Designing a nanobody against diadenosine hexaphosphate hydrolase

This site on diadenosine hexaphosphate hydrolase poses a problem of mixed chemistry. Arginines and acidic residues lie among aromatic rings, leucines and exposed loop backbone, so a binder has to cover nonpolar surface without stranding the polar groups beside it.

Target sequence: MATPDFIRTLRASAGNQLLWLPGVTALVFDDEDRVLLGRRSDTGRWALIGGIPDPGEQPAACAVREVYEETAVRCVAERIVLVQALDPVRYDNGDVCQYMDTTFYCRAVGGEARVNDDESLDVGWFSLDALPDLNEFALFRIKQAMSDTVTWFDPTA

Starting nanobody: QVQLQESGGGLVQAGESLRLSCAASGGTDSLYSMGWFRQAPGKEREFVASITLSGGSTYAMDFVKGRFTISRDNSKNTLYLQMNSLKPEDTAVYYCAAEQANYDDVHRHGYLYWGQGTQVTVSS

Structure prediction before any mutation:
């Protein structure tokens, strides 16, 4: 995922300080309840689609935009699966970020999945009983999306 | 804390082979994936190949496909990169990297844990 221009501007002033940023993740399903995944060029791993809203962008609009930009799939966001504050991360250049993630359930409505950016190695639809290797972050979100439609949040104080 | 230590770099002639190793220690039960990256002088670090630890799924970038093979010895927590048919443009510092199972791989870039790197130099 390329660093958005507004984050570069913030880093020019804030240096390596913690940036508290919004993030969105998209769980995109087709009519056969297959999930859309992308294979990242920076890790070689299959992952869910997502990104960072631009200033002024609604989270659902961001989810839809990121899905199209990465995969050429057109989708609609239908509900929020979960909202979660993620742990802070320190990058090897010293930058510190922390995200408030909003994960959307999205339904594909058009387009044929293909690599549509220069940061993806592959894109594909996967049946839920034949998923590629995924980490716990992705598996938890898929599980929540397939449960009842109640939005999940971490109840701990 | 996961610690990664690379070895096996060196100076070789074009067309020769090298095998890089990366020993992982400290908290390795939570690892999900390991990979190799490289950084040539004056260039950004670039992804070379990766393997998932549970499923053993591998990927290698096109610029090394057919020449480099990533593998892992689960019993020894050791990652390998077999580099065949080396070219001068393969000259770089090679880094081992690893990532945990609960890592946010949607919003983050790259891997969380890194080794110190091992120099590979391929002369013409």
């Amino acid at each position: 995922m390329a660093t958005p221009d507004f984050i570069r501007t913030l880093r020019a002033s804030a240096g390596n300080q913690l940036l508290w940023l919004p993030g969105v993740t998209a769980l995109v399903f087709d009519d056969e309840d297959r999930v859309l995944l992308g294979r990242r060029s920076d890790t070689g791993r299959w992952a869910l689609i997502g990104g960072i809203p631009d200033p002024g962008e609604q989270p659902a609009a961001c989810a839809v935009r990121e899905v199209y930009e990465e995969t050429a799939v057109r989708c609609v966001a239908e509900r929020i699966v979960l909202v979660q504050a993620l742990d802070p991360v320190r990058y090897d250049n010293g930058d510190v970020c922390q995200y408030m993630d909003t994960t959307f359930y999205c339904r594909a409505v058009g387009g044929e999945a293909r690599v549509n950016d220069d940061e993806s190695l592959d894109v594909g639809w996967f049946s839920l009983d034949a998923l590629p290797d995924l980490n716990e972050f992705a598996l938890f979100r898929i599980k929540q999306a397939m449960s009842d439609t109640v939005t999940w949040f971490d109840p701990t104080a | 804390q996961v610690q990664l230590q690379e070895s096996g770099g060196g100076l070789v002639q074009a067309g020769e082979s090298l095998r890089l190793s990366c020993a992982a220690s400290g908290g390795t039960d939570s690892l999900y994936s390991m990979g190799w990256f490289r950084q040539a002088p004056g260039k950004e670090r670039e992804f070379v190949a990766s393997i998932t630890l549970s499923g053993g799924s591998t990927y290698a970038m096109d610029f090394v496909k057919g020449r480099f093979t990533i593998s892992r010895d689960n019993s020894k927590n050791t990652l390998y990169l077999q580099m065949n048919s080396l070219k001068p443009e393969d000259t770089a510092v090679y880094y081992c990297a690893a990532e945990q199972a609960n890592y946010d791989d949607v919003h983050r870039h790259g891997y969380l844990y890194w080794g110190q790197g091992t120099q590979v130099t391929v002369s013409s």

All structures and outcomes here are computed, so read each effect on binding as a prediction. Numbering is sequential along each chain and follows no antibody scheme. Mutations are always in the nanobody, and each variant is built on and compared with the current lead, initially the starting design.

The backbone of G55 in CDR2 hydrogen-bonds to target D133, while H107 in CDR3 lies against target G23, V24, G51 and Y99 and hydrogen-bonds to D101. What does G55Y+H107I do?

Prediction: The variant is far less likely to bind, by the model. It has no reliable bound structure, so contacts cannot show which mutation is responsible.

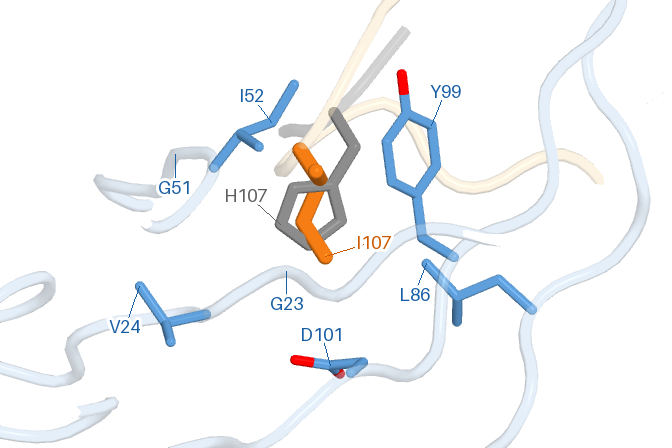
H107I near target V24, Y99 and D101, with the old side chain gray, the new one orange and the target blue. In every panel, a dashed line is a polar contact in that particular model; the description keeps to bonds found in a majority of the models.

D105 in CDR3 hydrogen-bonds to target N135 and, through its backbone, R40. What if it changes along with H107, the partner of target D101, in D105W+H107E?

Prediction: It scores far below the current lead and cannot be placed with confidence. Tryptophan's bulk or a new acid near target D101 could be at fault.

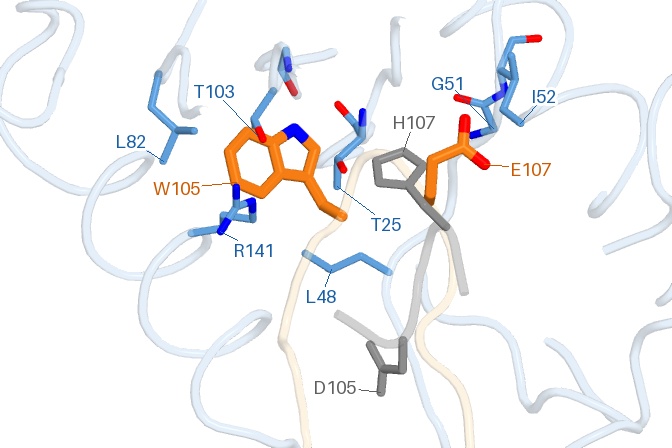
D105W+H107E laid onto the earlier pose, near target T25, L48 and R141.

Y32 in CDR1 rests against target R45 and D133 through N135, hydrogen-bonding to the backbone of D133 and L134. How does Y32R fare?

Prediction: The predicted effect is strongly negative, and the bound position becomes uncertain. Arginine probably replaces the ring's packing poorly and may repel target R45.

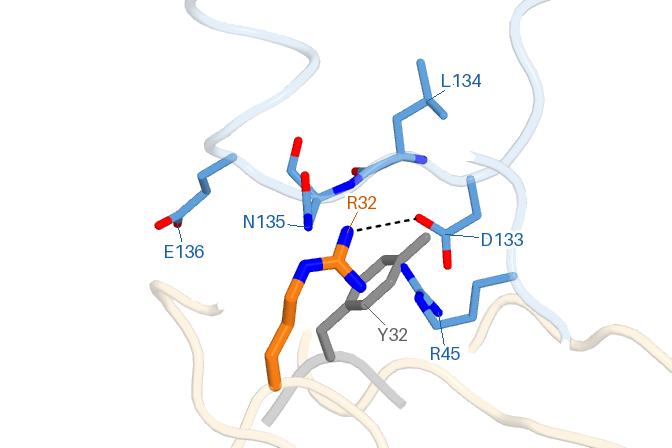
Y32R beside target R45, D133, L134 and N135.

S54 in CDR2 only grazes target D133. What follows from S54K?

Prediction: This is a better predicted binder and becomes the current lead. K54 makes no lasting contact, so attraction toward target D133 at a distance is only a guess.

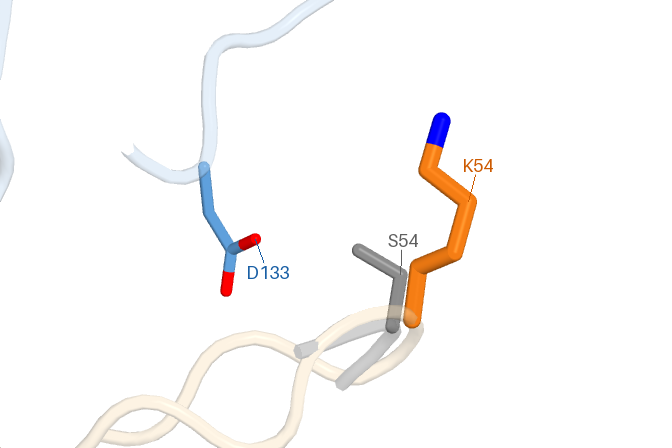
S54K near target D133.

In CDR3, E99 lies against target R45, and Y111 contacts target T43 and hydrogen-bonds to its backbone. What about E99D+Y111K?

Prediction: It scores far below the current lead. The shorter D99 loses steady contact, and K111 merely brushes target T43 and D92. Either loss could matter.

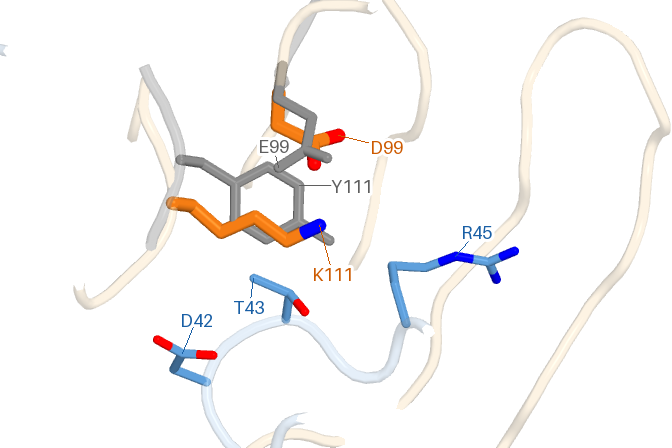
E99D+Y111K with target D42, T43 and R45.

Y32 hydrogen-bonds to the backbone of target D133 and L134, while N102 in CDR3 skims target E136 and F137. What happens with Y32F+N102W?

Prediction: The predicted effect is positive, and both mutations are carried forward. F32 keeps the packing without the hydrogen bonds. W102 covers target E136, F137 and F140 and hydrogen-bonds to E136, while binder D104 gains a salt bridge to target R141. Broader packing may help, though neither mutation is tested alone.

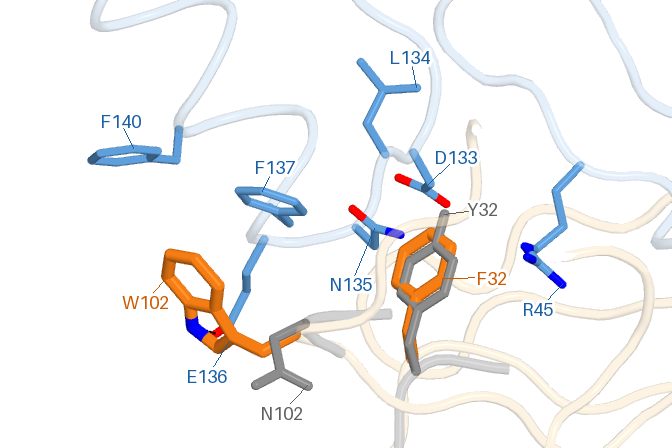
Y32F+N102W with target L134, E136, F137 and F140.

Y59 in CDR2 contacts target R39 and L121. D104 in CDR3 contacts target L86 and F137 and pairs with R141. How does Y59H+D104V compare?

Prediction: It is a much poorer predicted binder. Both positions keep their packing, but the salt bridge disappears, as does the bond from binder D105 to target N135. Lost polar contacts may be the cost.

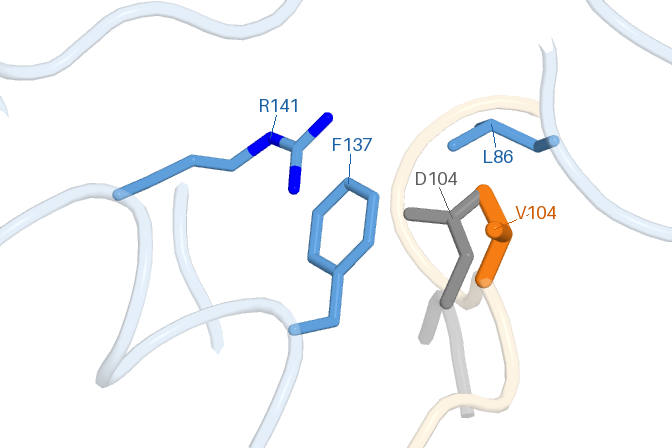
D104V among target L86, F137 and R141.

H109 in CDR3 touches target M1 and Y91 and hydrogen-bonds to R40, while Y111 bonds to target T43. What does H109Y+Y111N bring?

Prediction: By the model, binding is far less likely. Y109 reaches target T3, I52 and Y91, but N111 leaves target T43 for V89. Binder residues 104 to 106 each lose a polar contact, suggesting a disturbed loop.

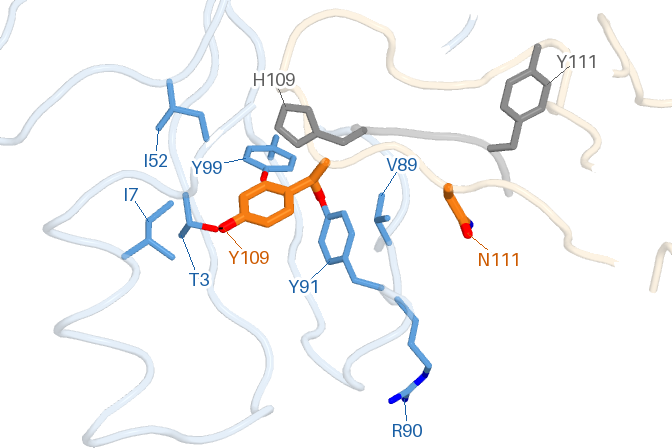
H109Y+Y111N with target T3, I52, V89 and Y91.

In CDR3, the backbone of Y103 hydrogen-bonds to target N135, and L112 has no stable target contact. What comes of Y103V+L112G?

Prediction: The variant scores above the current lead and replaces it. V103 keeps the backbone bond and G112 still lacks a steady partner, so the contacts leave the gain unexplained.

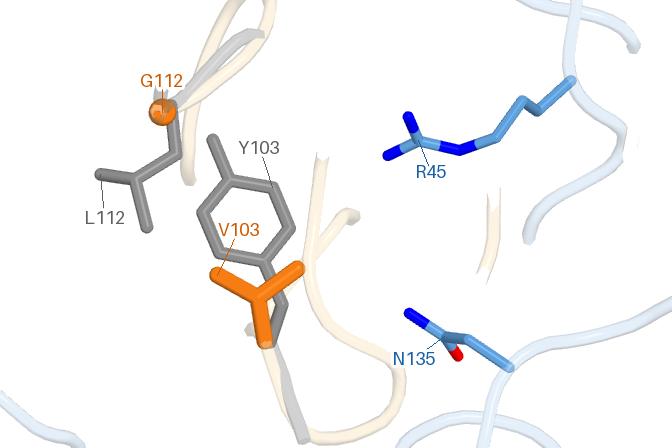
Y103V+L112G near target R45 and N135.

Y59 leans on target R39 and L121, and H107 bonds to target D101 beside G23, V24 and Y99. Where does Y59E+H107I land?

Prediction: It scores about level, and the current lead stays. E59 forms a salt bridge with target R39, and I107 occupies much the same spot without the hydrogen bond. A gain may offset a loss. The result also casts suspicion on G55Y in the earlier pairing.

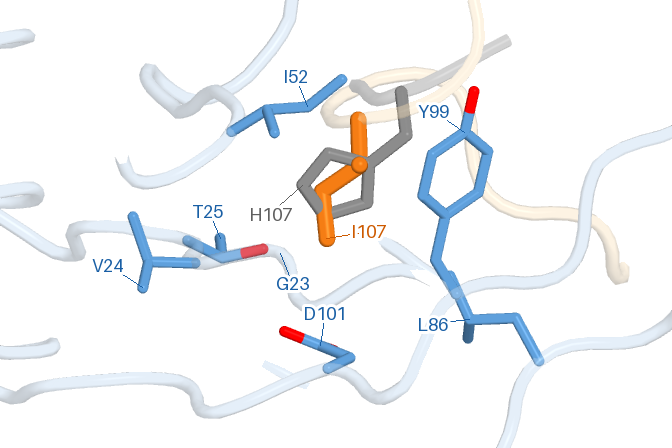
H107I among target G23, V24, Y99 and D101.

D104 lies against target L86 and F137, and its CDR3 neighbor V106 against target L48, G50 and F137. What is the effect of D104L+V106S?

Prediction: The predicted effect is strongly negative. L104 extends to target Y99 and D101, S106 loses target L48 and F137, and binder H107 loses its hydrogen bond. Serine may be too small and polar here, or leucine may crowd the loop.

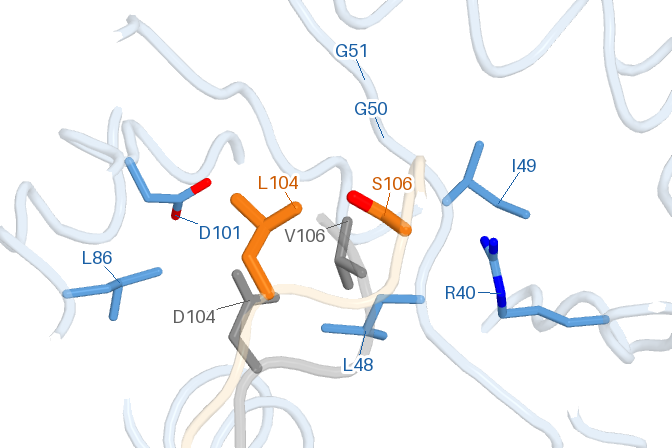
D104L+V106S with target L48, G50, L86 and D101.

S33 in CDR1 hydrogen-bonds to target R45, and W102 now only skims target E136 and F137. How does S33A+W102L do?

Prediction: Modelled binding hardly changes, and neither mutation is kept. A33 rests against target R45 and L102 against target E136, suggesting that neither the hydroxyl nor the large ring is essential.

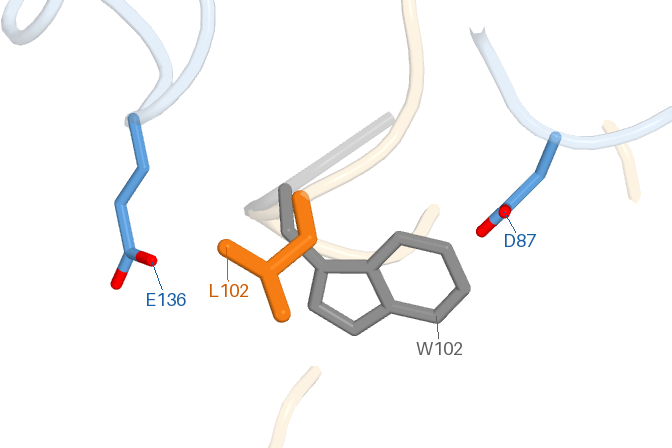
W102L near target D87 and E136.

S57 in CDR2 makes glancing contact with target D133. What does S57T change?

Prediction: The variant is a poorer predicted binder. T57 gains a hydrogen bond to target D133, so the contacts do not account for the decline.

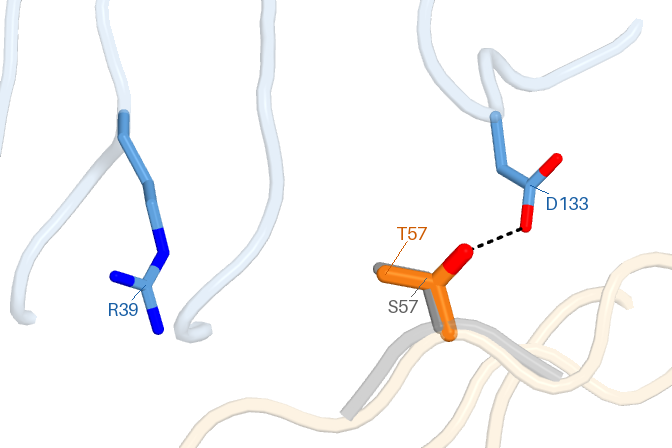
S57T near target R39 and D133.

R108 in CDR3 touches target V89, and its backbone hydrogen-bonds to target R40. What happens with R108G?

Prediction: The predicted effect is about neutral, leaving the current lead in place. G108 only brushes target R40, V89 and Y91, while framework contacts shift. The arginine side chain appears dispensable.

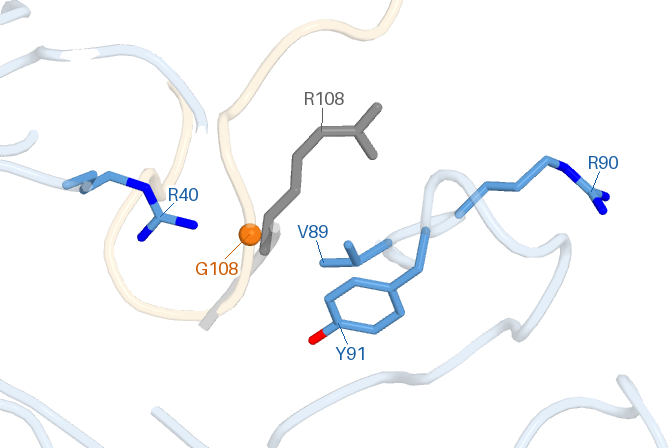
R108G with target R40, V89 and Y91.

S33 bonds to target R45, and V106 sits among target L48, G50 and F137. How does S33Y+V106E turn out?

Prediction: It scores below the current lead. Y33 hydrogen-bonds to target N135, and E106 bonds to target L48 and pairs with R141, but gives up R40 and F137. Burying a charge may cost more than these bonds repay, though Y33 could also contribute.

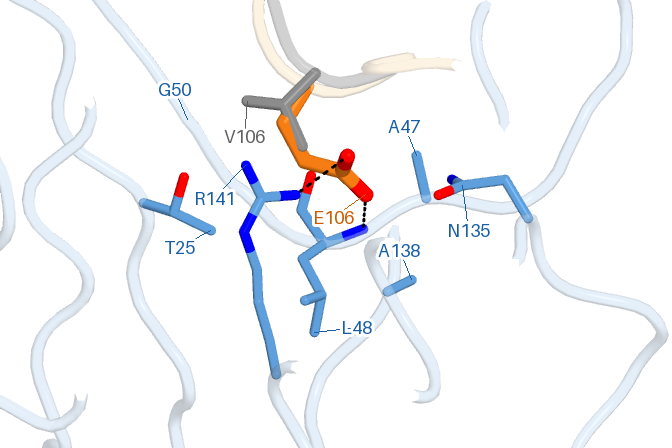
V106E among target T25, L48 and R141.

F32 covers target R45 and D133 through N135, while R108 contacts target R40 and V89. What results from F32M+R108V?

Prediction: The variant is less likely to bind, by the model. M32 loses target R45, and V108 loses the backbone bond to target R40. Since glycine is tolerated at 108, the missing ring is a plausible cause, although branched valine might also strain the loop.

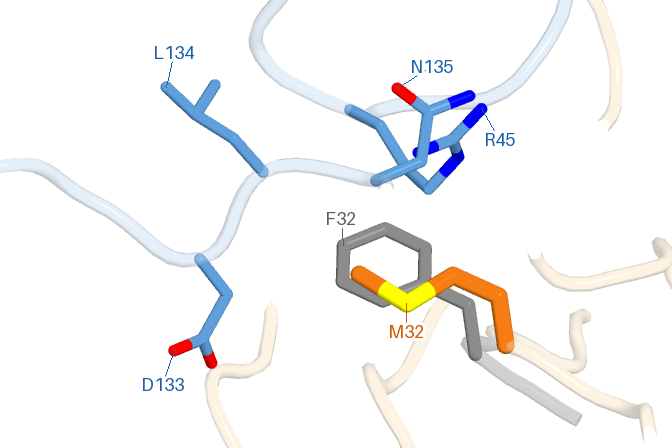
F32M beside target R45, D133, L134 and N135.

D105 hydrogen-bonds to target R40 and N135, and H109 rests on target Y91. What about D105N+H109Q?

Prediction: The predicted effect is negative. N105 trades its partners for target R45 and F137, while Q109 touches target V89 and Y91. Removing a negative charge near the target's arginines may be responsible.

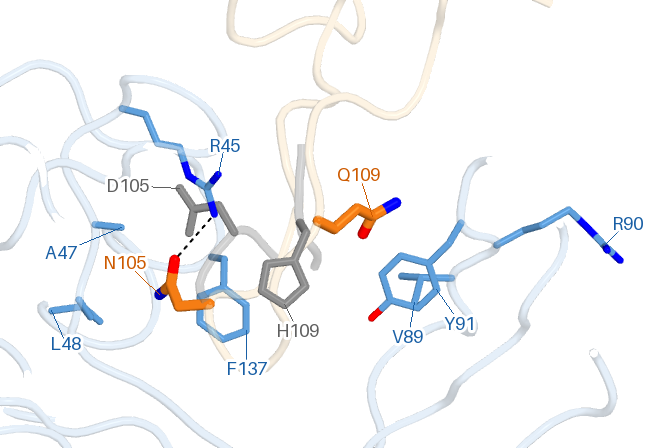
D105N+H109Q with target R45, V89, Y91 and F137.

D104 contacts target L86 and F137, and R108 target R40 and V89. How does D104V+R108Y fare?

Prediction: It is a far poorer predicted binder. V104 leaves target F137 for V89 and Y99, and Y108 moves to target T3 and Y91. Every variant with a nonpolar residue at 104 falls sharply, which suggests the aspartate matters, though it is never changed alone.

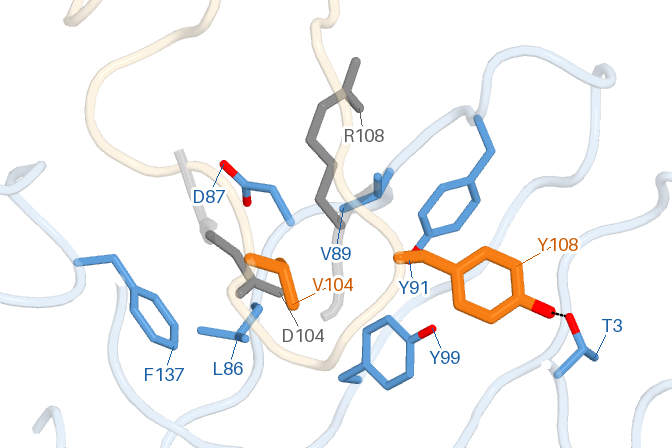
D104V+R108Y with target T3, L86, V89, Y91 and Y99.

The best design carries Y32F+S54K+N102W+Y103V+L112G and is a far better predicted binder than the start, with a confidently modelled interface.

Final sequence: QVQLQESGGGLVQAGESLRLSCAASGGTDSLFSMGWFRQAPGKEREFVASITLKGGSTYAMDFVKGRFTISRDNSKNTLYLQMNSLKPEDTAVYYCAAEQAWVDDVHRHGYGYWGQGTQVTVSS

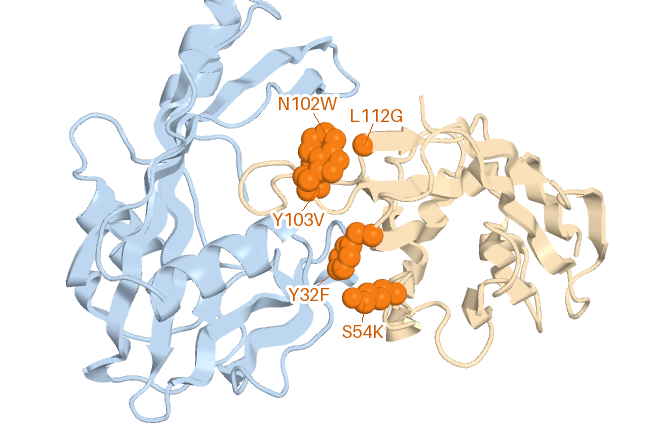
The final complex, with the target pale blue, the binder pale orange and the mutated side chains as orange spheres.

The predictions favor an interface carried largely by CDR3: aspartates at 104 and 105, a compact nonpolar residue at 106 against target L48 and F137, and tyrosine at 111 against target T43. These preferences are inferred from paired mutations. In CDR1 they favor an aromatic ring at 32 against target R45 and D133 through N135, apparently with no need for a hydroxyl. Lysine is favored at binder position 54, and V103 with G112 as a pair, without new steady contacts.

Binder positions 33, 59, 102, 107 and 108 each tolerate some change in the model. The changes to avoid are arginine at 32 and threonine at 57, and probably bulk at 55, nonpolar residues at 104 and polar ones at 106. An added hydrogen bond or salt bridge does not by itself make a better predicted binder.